Mutating a minibinder against a Moraxella bovoculi EndoU protein

The target is an EndoU domain-containing protein from Moraxella bovoculi, possibly a single domain of it.

Target sequence: MSSHIFYLFPEDWSDEKIINATIQVGNTRSIATRPRDNATLHQFQIDGINIEVIKIGDNVTSSYPCGNNCTSLEDFIK

Starting binder: QPFFIVRFDEDVSLEEFIEKFDKWVEEVLKNGRPSAPIIQFVRISEEEARERIKIVMDYIEKKYKDELVREALRDAFSFYLNQ

A model of the two together, with the target as the first chain:
């Protein structure tokens, strides 16, 4: 895709809602593991929002809505 | 795990946003196991958010050379960056 589509968490999601959604996504089975640091990629839909979470071990290092442009397995491992 | 959520809207200056991010970087360097930086944009356009992210990324990448910090920043803003 030649341009990046930008997605935001719904404005009415509280901090607690965002955190709980992030934890839930991070608890799903990873779809890929990045060789250089063993980070794991997790993707799951919460209340209609596609969310991508990156973890190193048990620690979430990133969480954001990715819409229809979530990172592919191929792109994550390279 | 503590989560680092920063709400960034039209009323929050870039300096305030950068300060919060500097605090997050300090935590990463101190603990070696970063908290998750989750950034919520409120009442700003996609184009404005992308521009502000670019400015912050430029600032942080010039200031911090640690690879752990750089990887965490890249992961946090990956959907804004053209890869």

All structures and binding changes here are computed, and none has been confirmed by measurement.

Round 1. With E71N, is the starting binder predicted to hold the target more firmly? Result: No, about as firmly as before. Binder Glu71, in helix 3, forms a salt bridge with target Arg36 but also lies near the like charge of target Asp37. Neutral asparagine keeps no lasting contact, so losing an attraction and a repulsion together may even out. The starting design remains the current lead.

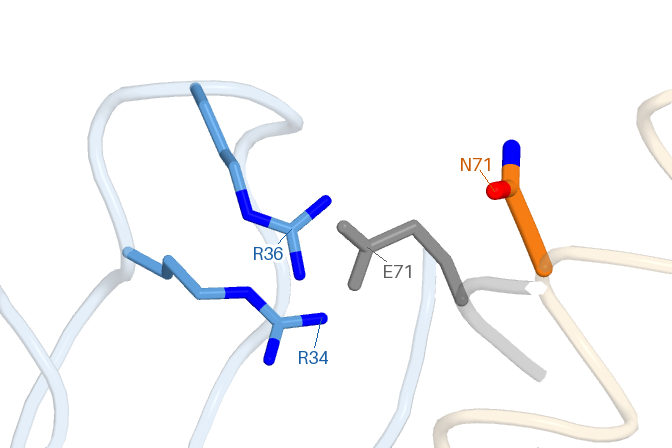
E71N beside target Arg34 and Arg36, with the old side chain gray, the new one orange and target residues blue. Only one of the repeated predictions is pictured each time, with dashes for its possible hydrogen bonds; the text follows the consensus of the predictions, so the two can differ.

Round 2. If the current lead acquires A76P, which way does predicted binding move? Result: Downward, and the mutation is dropped. Binder Ala76, in helix 3, only grazes target Ser62, and the proline variant cannot be placed reliably on the target. Proline lacks the backbone NH that helical hydrogen bonding uses, so it may distort the helix here.

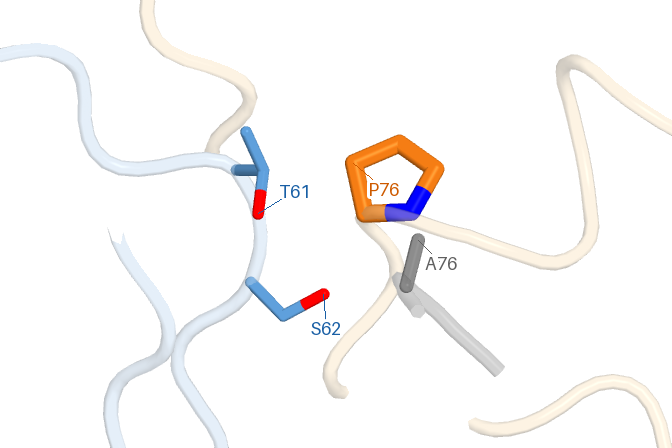
A76P with target Thr61 and Ser62.

Round 3. Do P37L and Q40R together compromise predicted binding? Result: They don't; they strengthen it greatly. Both lie in binder strand 2. Pro37 only brushes target Thr61, whereas Leu37, which has a backbone NH, makes a backbone-to-backbone hydrogen bond with it. Binder Gln40 rests against target Phe9 and Ile18 and hydrogen-bonds to the Pro10 backbone. Arg40 keeps Ile18 and Pro10, adding a bond to the target's Trp13 backbone and a salt bridge with its Asp15. Some contacts lapse, including binder Arg7's own bond to Trp13. Either mutation could drive the gain, and both enter the current lead.

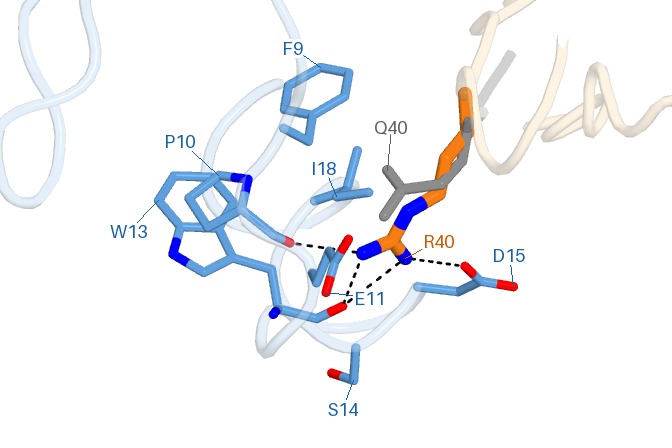
Q40R among target Phe9, Pro10, Glu11, Trp13, Ser14, Asp15 and Ile18.

Round 4. Is the I38T variant predicted to bind more tightly than the current lead? Result: No, far less tightly. Binder Ile38, in strand 2, nestles among target Phe9, Ile18, Thr22 and Ser63. With threonine, the modelled binding arrangement becomes uncertain. A smaller, polar side chain probably fills this largely nonpolar site poorly. Ile38 stays.

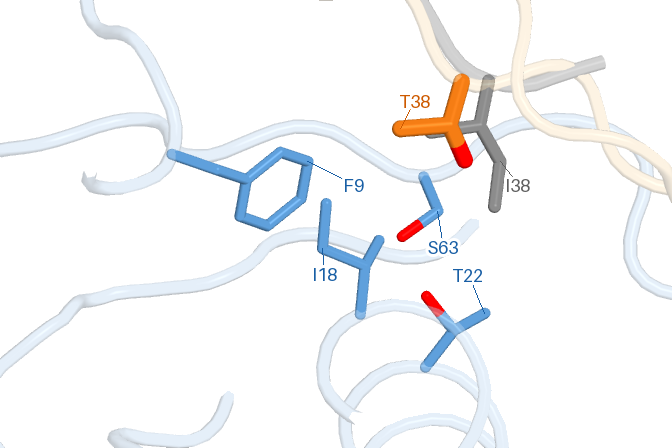
I38T with target Phe9, Ile18, Thr22 and Ser63.

Round 5. Might the D75T variant be expected to bind more poorly? Result: Yes, much poorer binding is expected. Binder Asp75, in helix 3, forms a salt bridge with target Arg34, touches Ile54 and hydrogen-bonds through its backbone to Ser62. Threonine retains only Ile54. The lost polar links apparently outweigh any relief from repulsion by target Asp37, and Asp75 is kept.

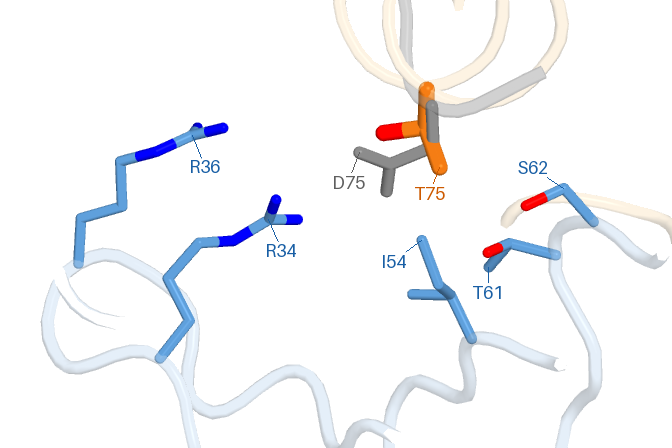
D75T near target Arg34, Arg36, Ile54, Thr61 and Ser62.

Round 6. Does pairing I5G with I39L damage the modelled interface? Result: Yes, binding likely suffers badly, and neither is kept. Binder Ile5, in strand 1, lies against target Asp15 and Ile19, while binder Ile39, in strand 2, just skims target Phe9. The variant has no dependable modelled position. Glycine removes a side chain and tends to loosen a strand, making it the likelier cause, though the mutations are not separated.

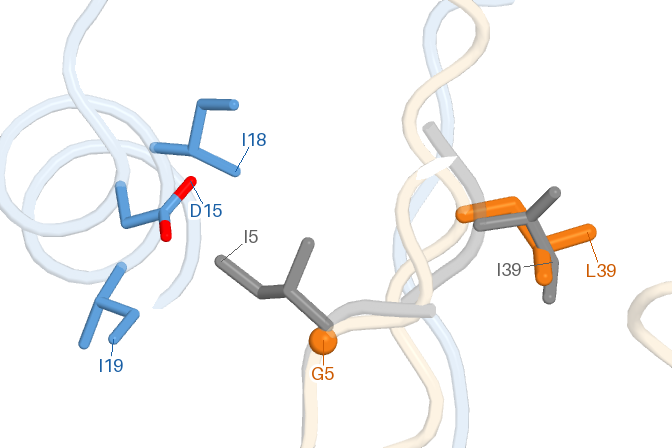
I5G and I39L, shown with target Asp15, Ile18 and Ile19.

Round 7. Given S35A and A72N, is the binder predicted to hold on more firmly? Result: Yes, more firmly. Binder loop position 35 grazes target Val60 and Thr61 as either serine or alanine. In helix 3, binder Ala72 has no stable contact, while Asn72 lightly touches target Thr61. Such faint contacts do little to explain the gain or assign the credit. Both mutations join the current lead.

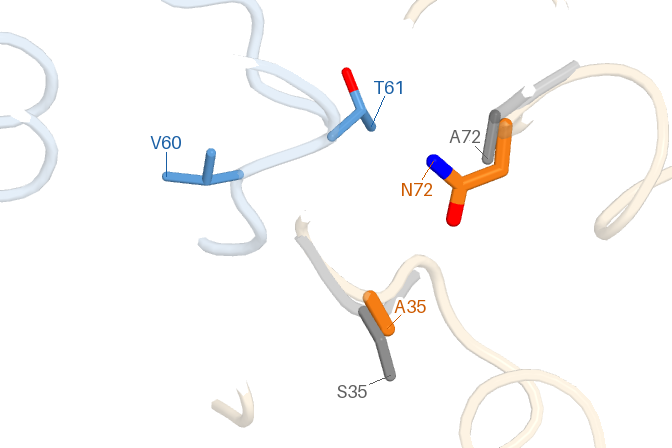
S35A and A72N beside target Val60 and Thr61.

Round 8. Suppose the current lead acquires F79P: where does predicted binding go? Result: Upward, most likely. Binder Phe79, near the end of helix 3, touches target Tyr64 and Cys66; proline keeps only Tyr64. Nearby, binder Asp75 gains a hydrogen bond to target Thr61, and binder Ser78 gains one to Tyr64. Binder Phe3 loses target Val60, and binder Tyr80 loses Tyr64. Proline may reseat the helix end favorably, since Asp75 also escapes target Asp37's like charge. F79P is carried forward.

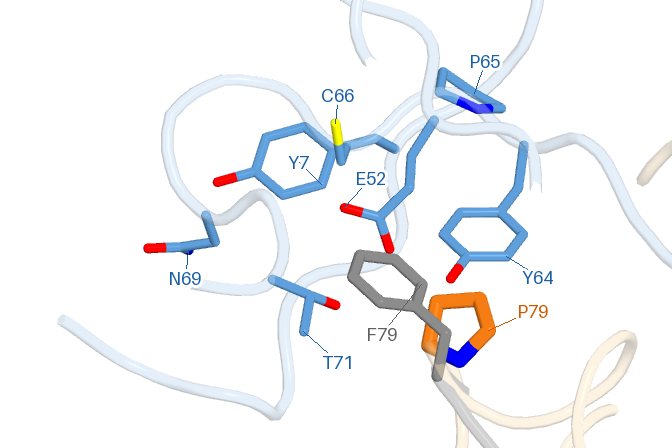
F79P with nearby target residues, including Tyr64, Pro65 and Cys66.

Round 9. Is predicted binding compromised by I5V with R40K? Result: Yes, severely, and the pair is discarded. In binder strand 1, the shorter Val5 still reaches target Asp15 and Ile19 but loses Ile18. In strand 2, Lys40 keeps arginine's contacts except the hydrogen bond to the target's Pro10 backbone. Binder Phe3 regains target Val60, evidently without compensating. This round alone cannot apportion the loss.

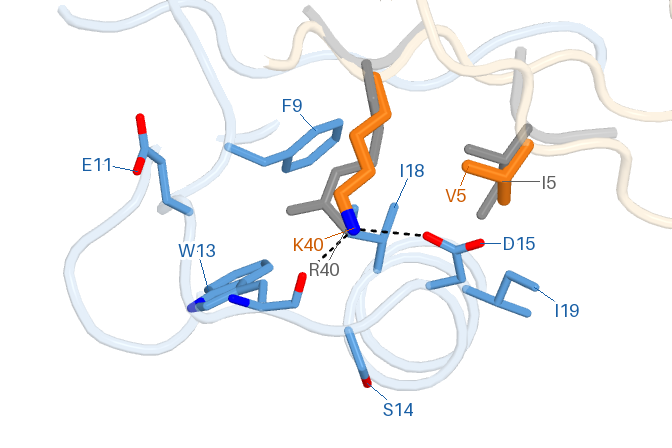
R40K and I5V near target residues including Trp13, Asp15, Ile18 and Ile19.

Round 10. Does the variant with R50K and S78G bind more tightly than the current lead in the prediction? Result: No, about as tightly. In binder helix 2, lysine lies against target Phe6 as Arg50 does, probably through its similar hydrocarbon stem. Gly78 gives up serine's hydrogen bond to target Tyr64, while binder Asp75 recovers its backbone bond to target Ser62, perhaps an even trade. The current lead is unchanged.

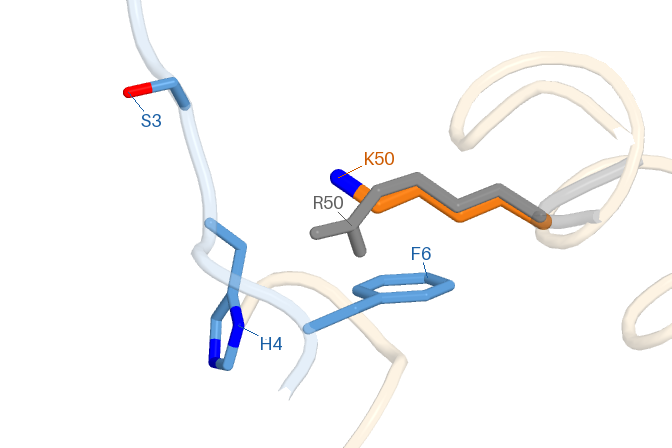
R50K with target Ser3, His4 and Phe6.

Round 11. Should poorer binding be expected from Q1I plus P34Y? Result: Yes, far poorer. Binder Gln1 touches target Asn59 and Val60 and hydrogen-bonds to the Val60 backbone; nonpolar isoleucine maintains none of this. In a binder loop, Tyr34 keeps proline's contacts with target Ile56 and Thr61 but loses Asn59. Binder Asp75 also loses its bond to Thr61, though binder Phe3 regains Val60. A weakened hold around target Asn59 to Thr61 is a plausible cause, to which either mutation could contribute. Neither is retained.

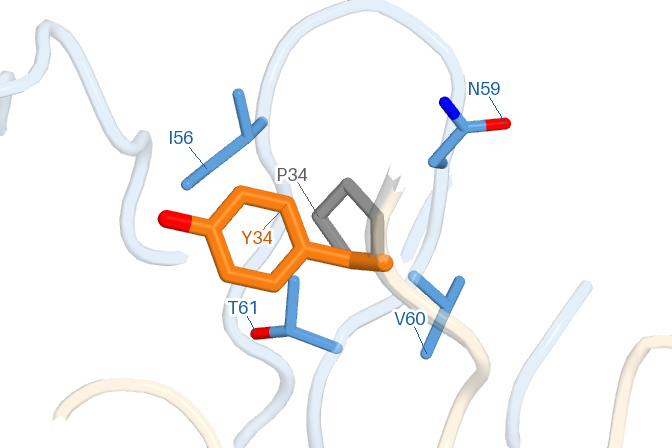
P34Y beside target Ile56, Asn59, Val60 and Thr61.

Round 12. Would P79V with Y80H harm the computed interface? Result: Yes, binding likely suffers. At the end of binder helix 3, Val79 still touches target Tyr64 and His80 still touches target Phe6, so the contacts do not explain the decline. Proline's backbone constraint or tyrosine's larger ring may matter. Pro79 and Tyr80 remain.

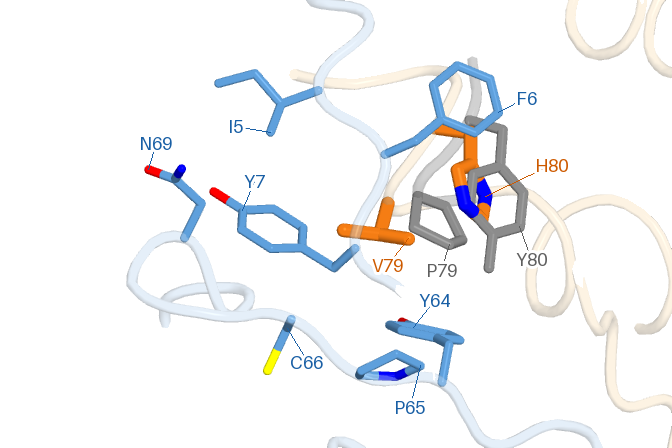
P79V and Y80H among target residues including Phe6, Tyr7 and Tyr64.

Round 13. With R40K alone, is the binder's predicted grip firmer? Result: No, about as firm as before, so Arg40 stays. Binder Lys40 loses the bond to the target's Pro10 backbone but preserves the Trp13 backbone bond, the Asp15 salt bridge and the Ile18 contact. A long, positive side chain seems sufficient. This points to I5V, alone or in combination, as the source of the loss in round 9.

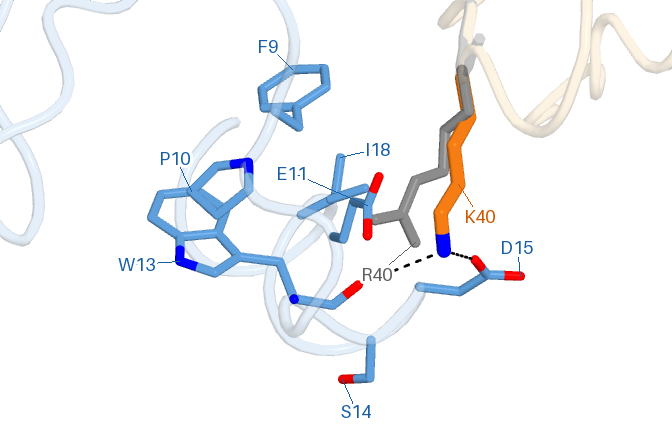
R40K with target residues including Pro10, Trp13, Asp15 and Ile18.

Round 14. If K23E is introduced into the current lead, which way does predicted binding shift? Result: Probably nowhere. Binder position 23, in helix 1, has no sustained target contact as lysine or glutamate, which likely explains why reversing its charge matters so little. The mutation is not adopted.

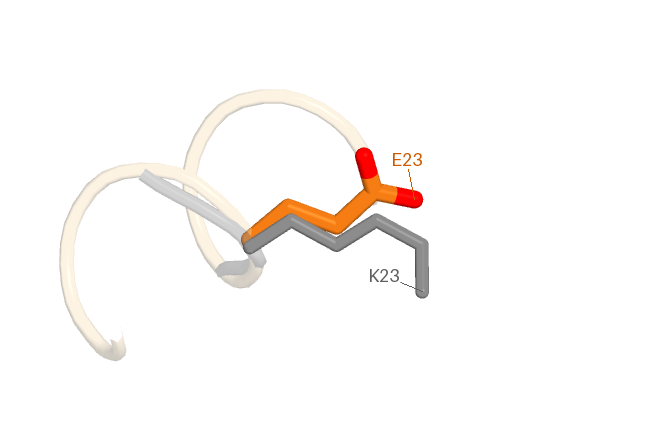
K23E, with no target residue close enough to be drawn.

Round 15. Does combining K23E and R50K compromise predicted binding? Result: No, it is intact. Binder Glu23 stays clear of the target, and binder Lys50 again rests against target Phe6. This agrees with rounds 10 and 14, and the current lead stands.

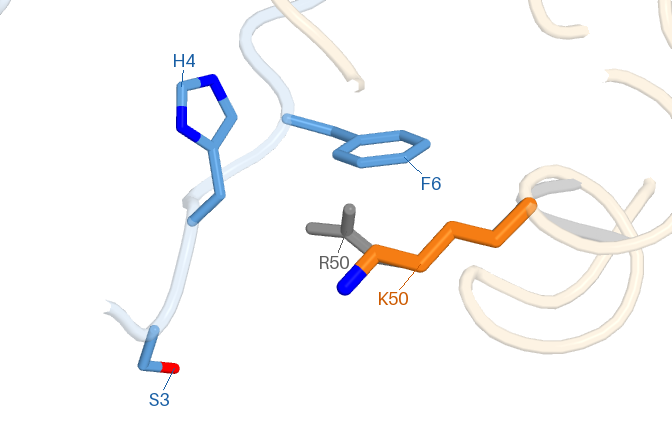
R50K beside target Ser3, His4 and Phe6.

Round 16. Is a variant carrying F8L and L37P predicted to bind more tightly than the current lead? Result: No, far less tightly, and both are rejected. Binder Phe8, in strand 1, has no regular target contact, while binder Leu37 pairs its backbone with target Thr61. The variant cannot be positioned with confidence. Restoring proline probably breaks that pairing, consistent with round 3, but F8L could also disturb the binder's own fold.

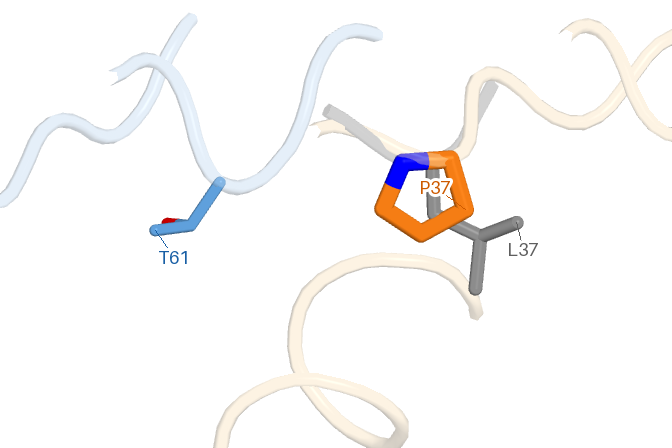
L37P next to target Thr61.

The best design overall comes from round 8 and carries S35A, P37L, Q40R, A72N and F79P. It is predicted to bind far better than the starting design, with a confidently modelled interface.

Final binder: QPFFIVRFDEDVSLEEFIEKFDKWVEEVLKNGRPAALIIRFVRISEEEARERIKIVMDYIEKKYKDELVRENLRDAFSPYLNQ

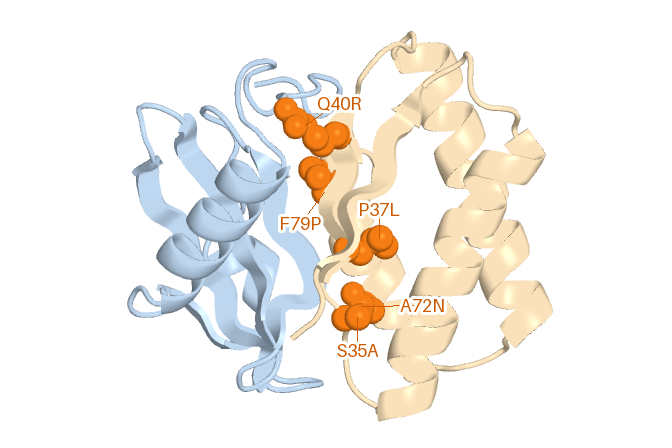
The final complex, with the target pale blue, the binder pale orange and side chains that differ from the start as orange spheres.

For this target, the predictions favor nonpolar binder side chains against its helix at Ile18 to Ile23: isoleucine at 38 and probably at 5, alongside Phe3. They favor a long, positive residue at binder position 40 facing target Asp15, and aspartate at 75 facing target Arg34. Along target Asn59 to Thr61, the preferred arrangement has backbone pairing by binder Ala36 and Leu37, flanked by Gln1, Pro34 and Asn72, though their separate contributions are untested. Binder Pro79 suits target Tyr64, while binder Phe41 and Tyr80 cover target Phe6. Binder positions 23, 50 and 71 tolerate the substitutions tried. The predictions argue against shrinking Ile5 or Ile38, removing Asp75's charge, and placing proline at 76 or, probably, at 37.